Designing a minibinder against a peptidase inhibitor I78 family protein

The surface covered by the binder centred on an exposed β-strand of the target, flanked by loops and by helices rich in alanine and acidic residues. The target was a peptidase inhibitor I78 family protein from unclassified Alphaproteobacteria, and the sequence used may represent one domain of it. All structures and binding effects described here came from computation, not experiment.

Target sequence: MAGSDMPESSMPGSDVDESDMSMGEEAAADEAAAGCQAAADALGVWIGKSYEEAKGDIEAGEGVAMIRVIRPDQAVTQDFRPDRLNVELDAEDNVTRIYCG

Starting binder, 93 residues: SYEVREGGYRVSIVERKGRSYLVIEDPNGVVEYPNLKSPAAAAVFKRNFPSYRDPISMRLILRAIEANRKYLKDELERKQAKIIYDFVKANLQ

The predicted pose of the binder on its target:
Amino acid sequence: MAGSDMPESSMPGSDVDESDMSMGEEAAADEAAAGCQAAADALGVWIGKSYEEAKGDIEAGEGVAMIRVIRPDQAVTQDFRPDRLNVELDAEDNVTRIYCG
Amino acid sequence: SYEVREGGYRVSIVERKGRSYLVIEDPNGVVEYPNLKSPAAAAVFKRNFPSYRDPISMRLILRAIEANRKYLKDELERKQAKIIYDFVKANLQ
Repeated sequence: MAGSDMPESSMPGSDVDESDMSMGEEAAADEAAAGCQAAADALGVWIGKSYEEAKGDIEAGEGVAMIRVIRPDQAVTQDFRPDRLNVELDAEDNVTRIYCG
Repeated sequence: SYEVREGGYRVSIVERKGRSYLVIEDPNGVVEYPNLKSPAAAAVFKRNFPSYRDPISMRLILRAIEANRKYLKDELERKQAKIIYDFVKANLQ
């Protein structure tokens, strides 16, 4: 992790483990979780609407660092990621649920 | 923007409303979008990395960033993309 190859060698010398996040990165990811929840709350107005209409606002939502779009019958990972905004769609591509996980 | 495809995966960088996204679609059709304009993009990507550890996914992420990096004009987006690139390349070894 963290780039241990030629692209990493173009960075200033760092002893940070490539597979681990720095303390600054951990803090940024933790703040992203709060931003995700605020975004999910604000974007709830799109529930019941077409994803094509909502997509631009969802993607541009303040505090949104990562989006996952889930359609019916798609298998998704069972991890919980508080910094990932999930957008669930029905078979007609209408938004049914927006949540962080 | 250029989309690269292999093994059911599709990866690209797209711009919408002044923000660039690393768009990753897996073979099941599940799409994930790291927001390169977010100062947390690389950190969130790393925290979610188990979802991208397939060698095909990793190669496509590298190829998509390489193919699209010159079109990323924002300094923050370029920095986030480079961190992701370096991270994925290190894990491919």

In the starting model, the binder's fourth strand paired with the backbone of target A65, I67 and V69. On one side, its first helix lay against target M21, the stretch from E25 to D30, and the loop carrying R81 and D83. On the other, its second and third strands met the target helix around E59. Each candidate was made by mutating the template, meaning the best design up to that point, and was compared with it.

1. N28S, in the binder loop before the fourth strand, left predicted binding about the same. The backbone of the asparagine had hydrogen-bonded to target Q74, whereas serine only grazed Q74 and A75. That bond at the rim of the interface therefore seemed to contribute little. The starting design remained the template.

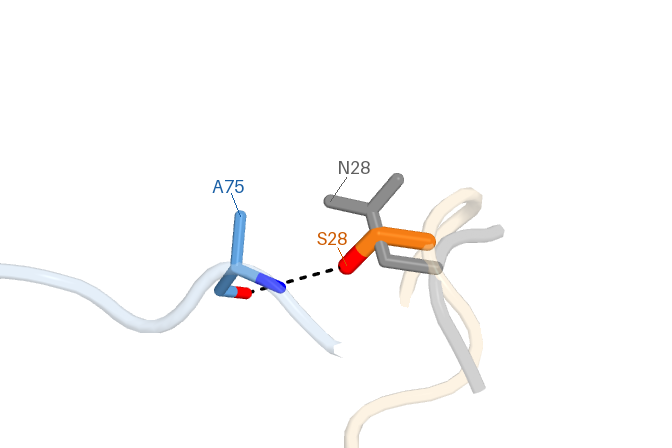
Binder mutation N28S beside target A75, with the old side chain in gray, the new one in orange and the target residue in blue. These views use one predicted model apiece and draw its polar contacts as dashes; a bond that most other predictions lack is treated as absent in the text.

2. V44I, in the binder's first helix, was predicted to bind much more weakly. Valine had nestled against target A65, M66 and D83, but the isoleucine candidate could not be placed reliably on the target. Isoleucine is only one methylene group larger, which suggested a site with little room to spare. Valine was kept.

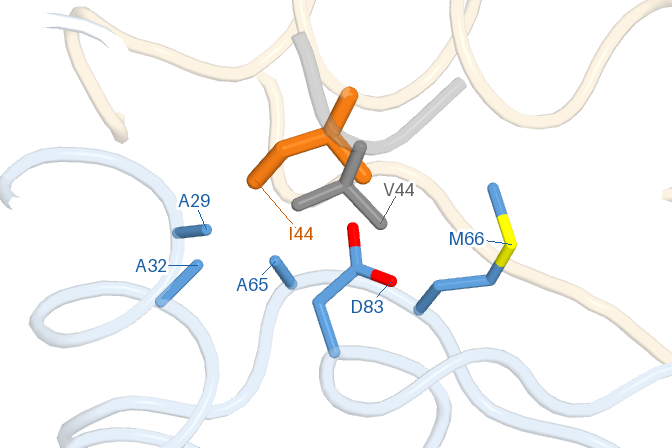
Binder mutation V44I among target A29, A32, A65, M66 and D83.

3. R47H, a turn further along that helix, came out behind in the prediction. Arginine had rested on target A29, formed a salt bridge with D30 and hydrogen-bonded through its backbone to R81. Histidine kept the A29 contact and bonded to target D83 instead, while binder N48 gained contact with target M66. These gains apparently could not make up for replacing a long cation with a shorter, mostly neutral ring beside an acidic helix. The template was unchanged.

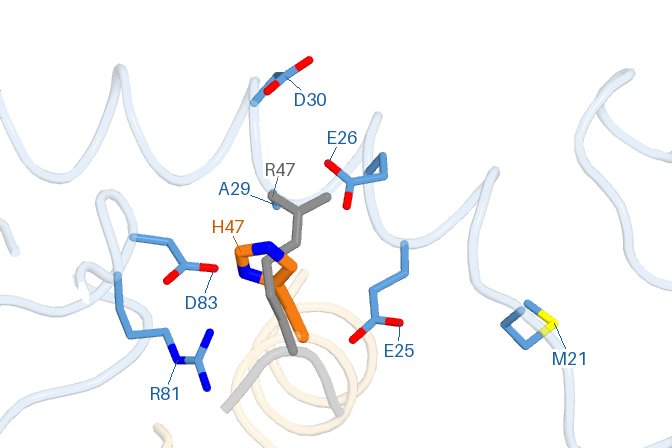
Binder mutation R47H with nearby target residues, including A29, D30, R81 and D83.

4. Y33S, in the binder's fourth strand, was predicted to bind more tightly. Tyrosine had lain against target E59, I67 and V69, and serine gave up that packing while preserving the backbone hydrogen bond with I67. Elsewhere, binder Y21 reached target I67, binder E32 formed a salt bridge with target R68, and binder N48 met target M66. Removing the bulky ring may have let the surrounding surfaces settle together. This candidate became the template.

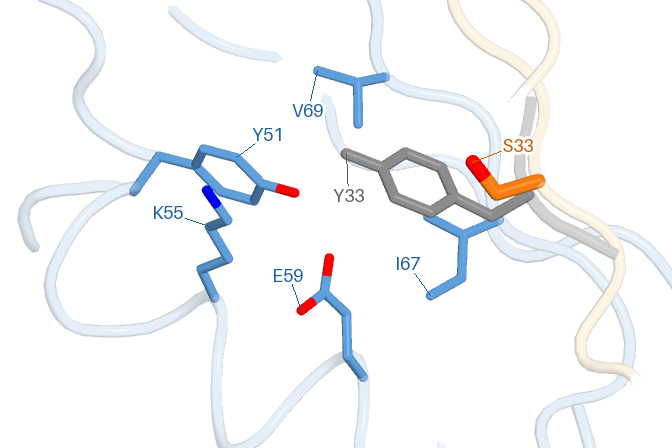
Binder mutation Y33S facing target Y51, K55, E59, I67 and V69.

5. With F45D, in the first helix, the binder fell far behind in the prediction. Phenylalanine had only brushed target M66, and aspartate made no lasting contact. The changes spread to its neighbours: binder V44 lost target A65 and M66, and binder K46 lost target M21, although binder F49 picked up M66. The phenylalanine probably helped position the helix through hydrophobic packing within the binder, a job poorly suited to a small, charged side chain. The mutation was dropped.

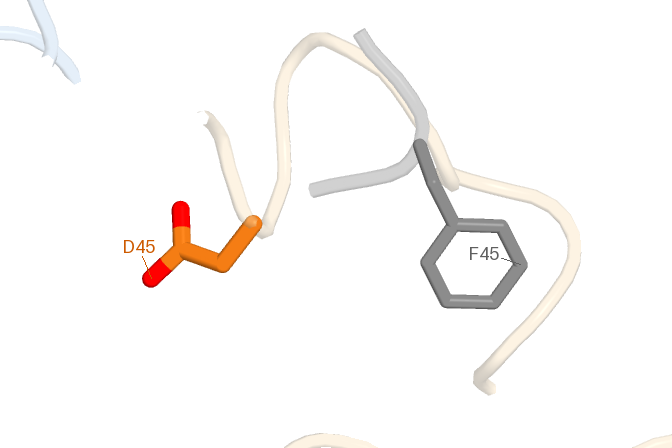
Binder mutation F45D, with the old binder laid onto the new pose and no target residue near enough to draw.

6. F49Y, also in the first helix, made no appreciable difference to the prediction. Phenylalanine had made glancing contact with target V16, and tyrosine found no consistent partner. Binder K46 lost its contact with target M21, and binder R47 lost a salt bridge that it made with target E26 in this template, so neither interaction appeared essential. The template kept F49.

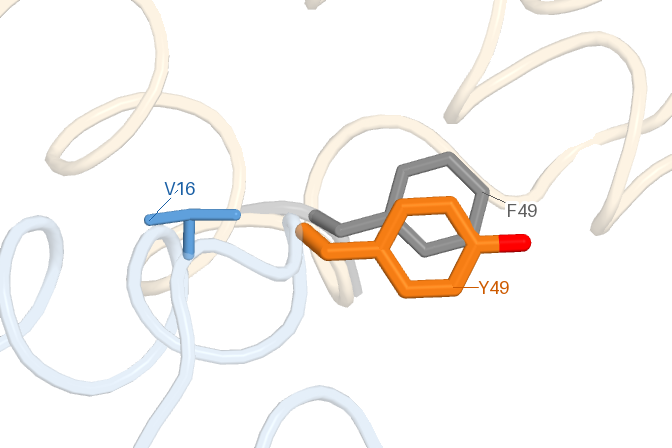
Binder mutation F49Y near target V16.

7. The R47D candidate was predicted to bind more weakly. In the template, arginine lay across target M21 and A29, paired with E26 and D30, and bonded through its backbone to R81. Aspartate retained only a faint touch on R81, and binder A43 and K46 lost packing against the target as well. Placing a negative charge beside the target's carboxylates plausibly turned attraction into repulsion. Arginine stayed.

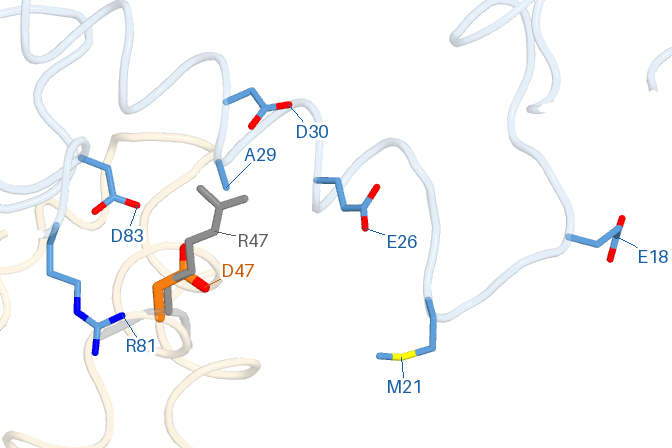
Binder mutation R47D with surrounding target residues, including M21, E26, A29, D30 and R81.

8. K46A, at the adjacent helix position, came out far behind in the prediction. Lysine had stretched along target M21 and E25 and formed a salt bridge with E25. With alanine, no trustworthy bound arrangement emerged, so any explanation rested on the old contacts. Lysine offers both a hydrocarbon stem and a positive tip, and since the M21 contact had been dispensable in candidate 6, its hold on E25 seemed the more important loss. The template retained K46.

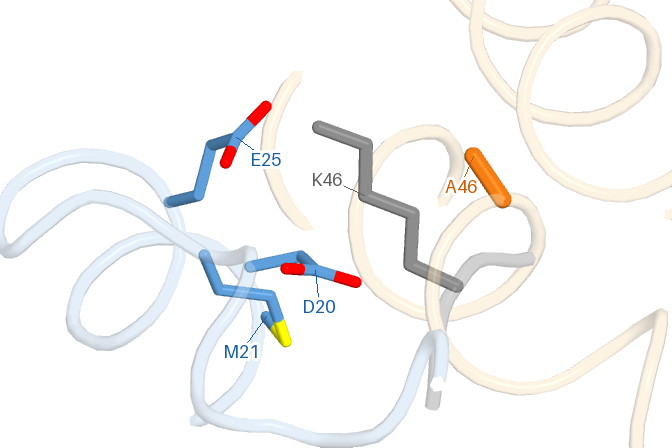
Binder mutation K46A, laid onto the earlier design's pose beside target D20, M21 and E25.

9. R16H, in the binder's second strand, was predicted to bind more weakly. Arginine had packed against target E59 and formed a salt bridge with it, while also sitting near the positive charge of target K55. Histidine kept only the packing, and binder N48 lost contact with target M66. The cost could have come from the missing salt bridge or from an awkward fit of the ring, and this candidate alone could not distinguish the two. It was set aside.

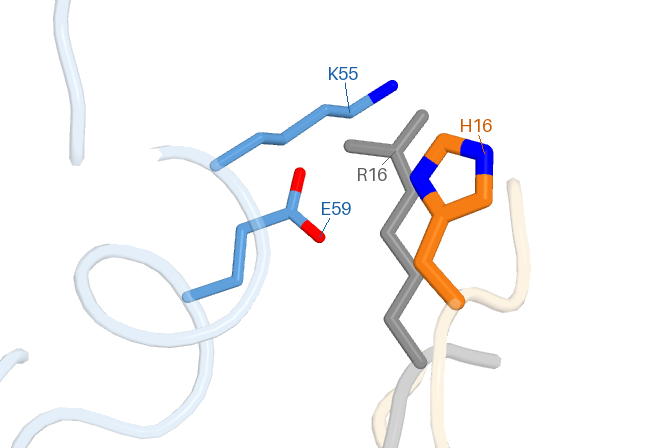
Binder mutation R16H opposite target K55 and E59.

10. R47Q finished behind the template in the prediction. Glutamine preserved the backbone hydrogen bond to target R81 but lost arginine's salt bridges with E26 and D30 and its packing against M21 and A29. Binder K46 also left target M21, while binder N28 regained its bond to target Q74. With histidine, aspartate and glutamine all falling short, the position appeared to need arginine's combination of reach and positive charge. R47 was again retained.

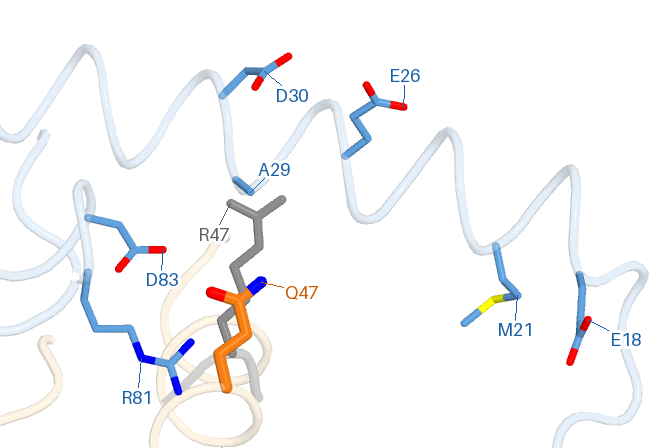
Binder mutation R47Q amid target residues including M21, E26, A29, D30 and R81.

11. P34L, in the fourth strand, came out ahead in the prediction. Both proline and leucine pressed against target M66, and with leucine present, binder Y52 joined them on that methionine. Some contacts went: binder Y21 with target I67, the salt bridge from binder E32 to target R68, and the hydrogen bond from binder N35 to target V64. Leucine may have given M66 better hydrophobic cover, and it generally suits a β-strand better than proline does. The new template carried Y33S/P34L.

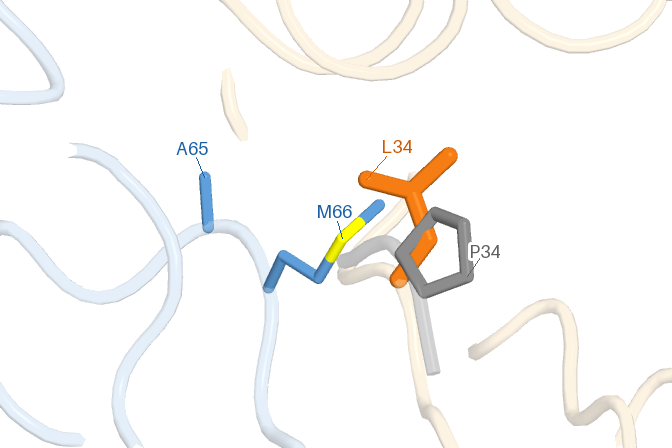
Binder mutation P34L next to target A65 and M66.

12. With Y21L, in the third strand, the binder was predicted to bind more tightly. Tyrosine had hydrogen-bonded to the backbone of target E59, whereas leucine packed against that residue. Glutamate has a nonpolar stem despite its charge, and a compact aliphatic side chain may have fitted there better while avoiding the cost of stripping water from a hydroxyl. The template became Y21L/Y33S/P34L.

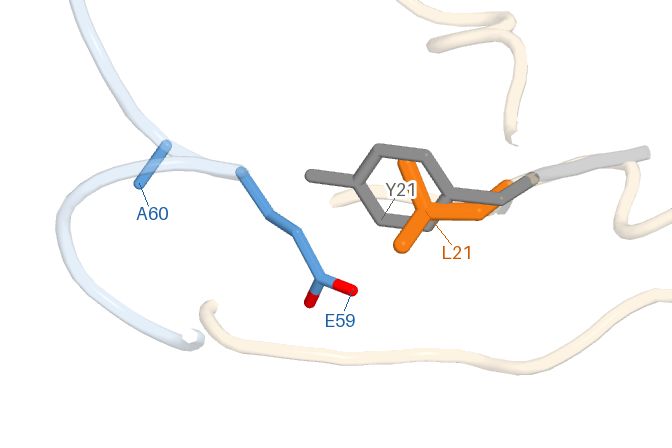
Binder mutation Y21L alongside target E59 and A60.

13. V30W, near the start of the fourth strand, landed far behind in the prediction. Valine had sat against target R68, Q74 and V76. Tryptophan spread along the target loop from Q74 to T77 and hydrogen-bonded to the backbone of A75, but it lost R68, and binder R47 lost its backbone bond to target R81. The large ring probably disturbed the seating of the binder, outweighing its added contacts. Valine remained.

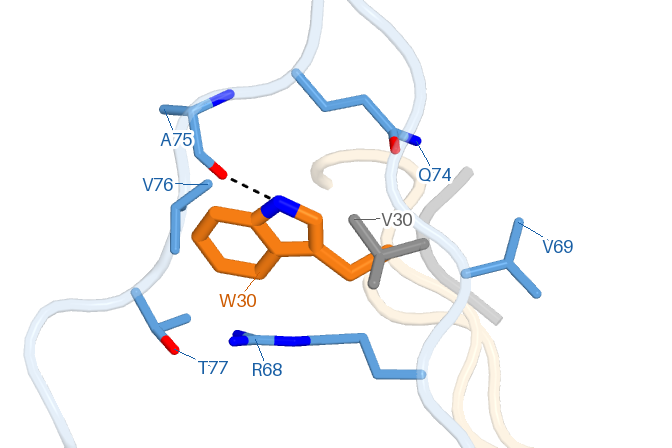
Binder mutation V30W with target R68, V69, Q74, A75, V76 and T77.

14. R16A came out roughly level with the template in the prediction. Alanine scarcely reached target E59, giving up arginine's packing and salt bridge, but it also removed a positive charge from beside target K55. Those effects may have cancelled. The lost salt bridge was thus unlikely to be the whole explanation for candidate 9, where histidine itself may have fitted poorly. The template kept R16.

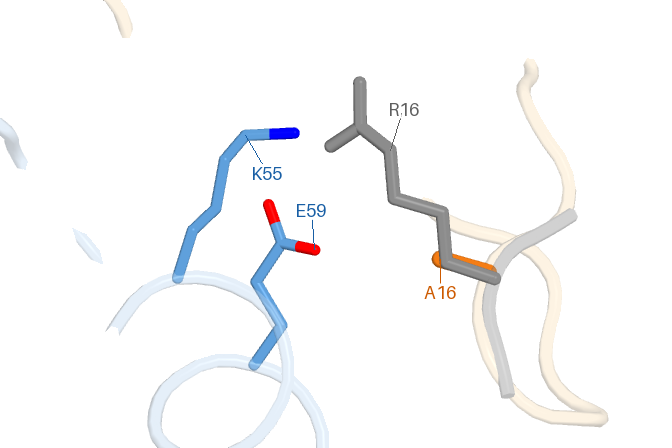
Binder mutation R16A across from target K55 and E59.

15. E32L, in the middle of the fourth strand, was predicted to bind far more weakly. Glutamate had lain against target R68 and formed a salt bridge with R84. Leucine instead met target A65 and M66, and the binder shifted on the target. Binder R19 and L21 gained contacts with target A60, binder R16 lost its salt bridge with target E59, and binder R10 approached the like charge of target K55. The carboxylate had apparently helped hold the binder in place at this basic patch, and it was retained.

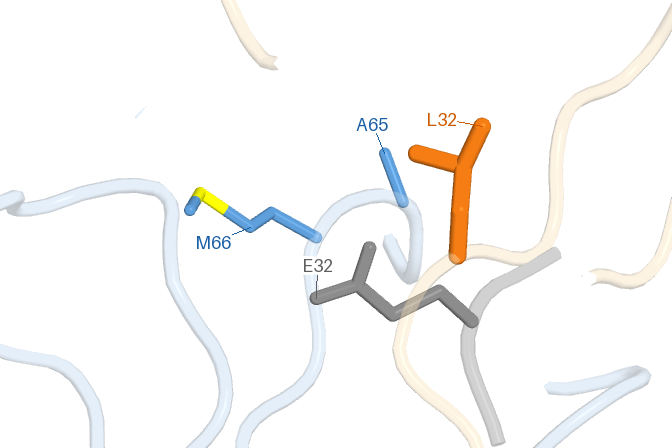
Binder mutation E32L near target A65 and M66, with the old binder laid onto the new pose.

16. S33F came out behind in the prediction. Phenylalanine kept serine's backbone hydrogen bond with target I67 and added packing against I67 and V69. Binder R19 also gained a bond to the backbone of target A60, and binder R16 no longer sat close to target K55. These seemingly favourable changes did not explain the result. Since both tyrosine and phenylalanine had trailed serine, aromatic bulk seemed unwelcome here, and serine stayed.

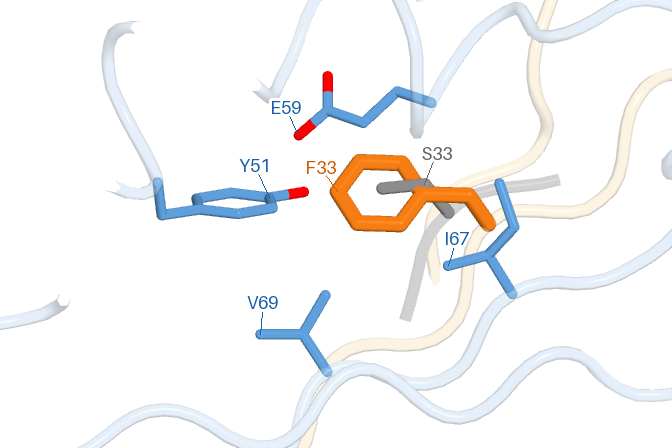
Binder mutation S33F facing target Y51, E59, I67 and V69.

The best design overall was candidate 12, carrying Y21L/Y33S/P34L. It was predicted to bind much more tightly than the starting design, and its interface was modelled with confidence.

Final binder sequence: SYEVREGGYRVSIVERKGRSLLVIEDPNGVVESLNLKSPAAAAVFKRNFPSYRDPISMRLILRAIEANRKYLKDELERKQAKIIYDFVKANLQ

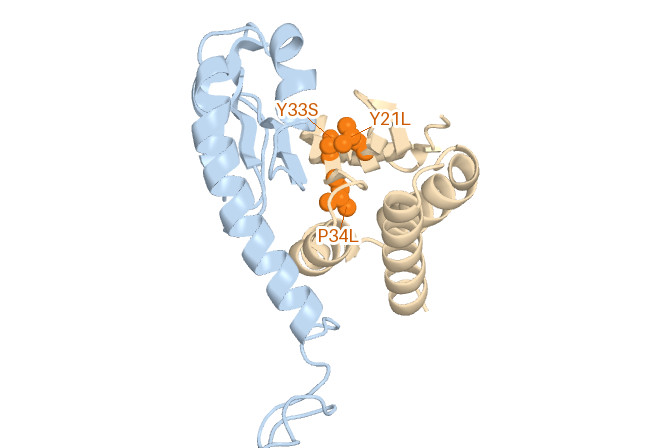
The whole final complex, with the target in pale blue, the binder in pale orange and the side chains changed by Y21L/Y33S/P34L as orange spheres.

Taken together, the predictions favoured a binder whose strand paired, through the backbones of V31, S33 and N35, with target V69, I67 and A65. Along that strand they preferred a compact valine at binder position 30, a glutamate at 32 facing target R68 and R84, a small serine at 33, and a leucine at 34 against target M66. On the neighbouring strand, leucine at binder position 21 suited target E59 better than tyrosine did.

In the binder's first helix, the predictions favoured a closely fitting V44, a hydrophobic F45 that probably supported the helix, and the long, positive K46 and R47 facing the acidic target stretch from E25 to D30. Serine at binder position 28, tyrosine at 49 and alanine at 16 were tolerated, although histidine at 16 was not. The changes to avoid, as far as the predictions showed, were extra bulk at binder positions 30 and 44, an aromatic ring at 33, an acidic residue at 45, and loss of the complementary charges at 32, 46 and 47.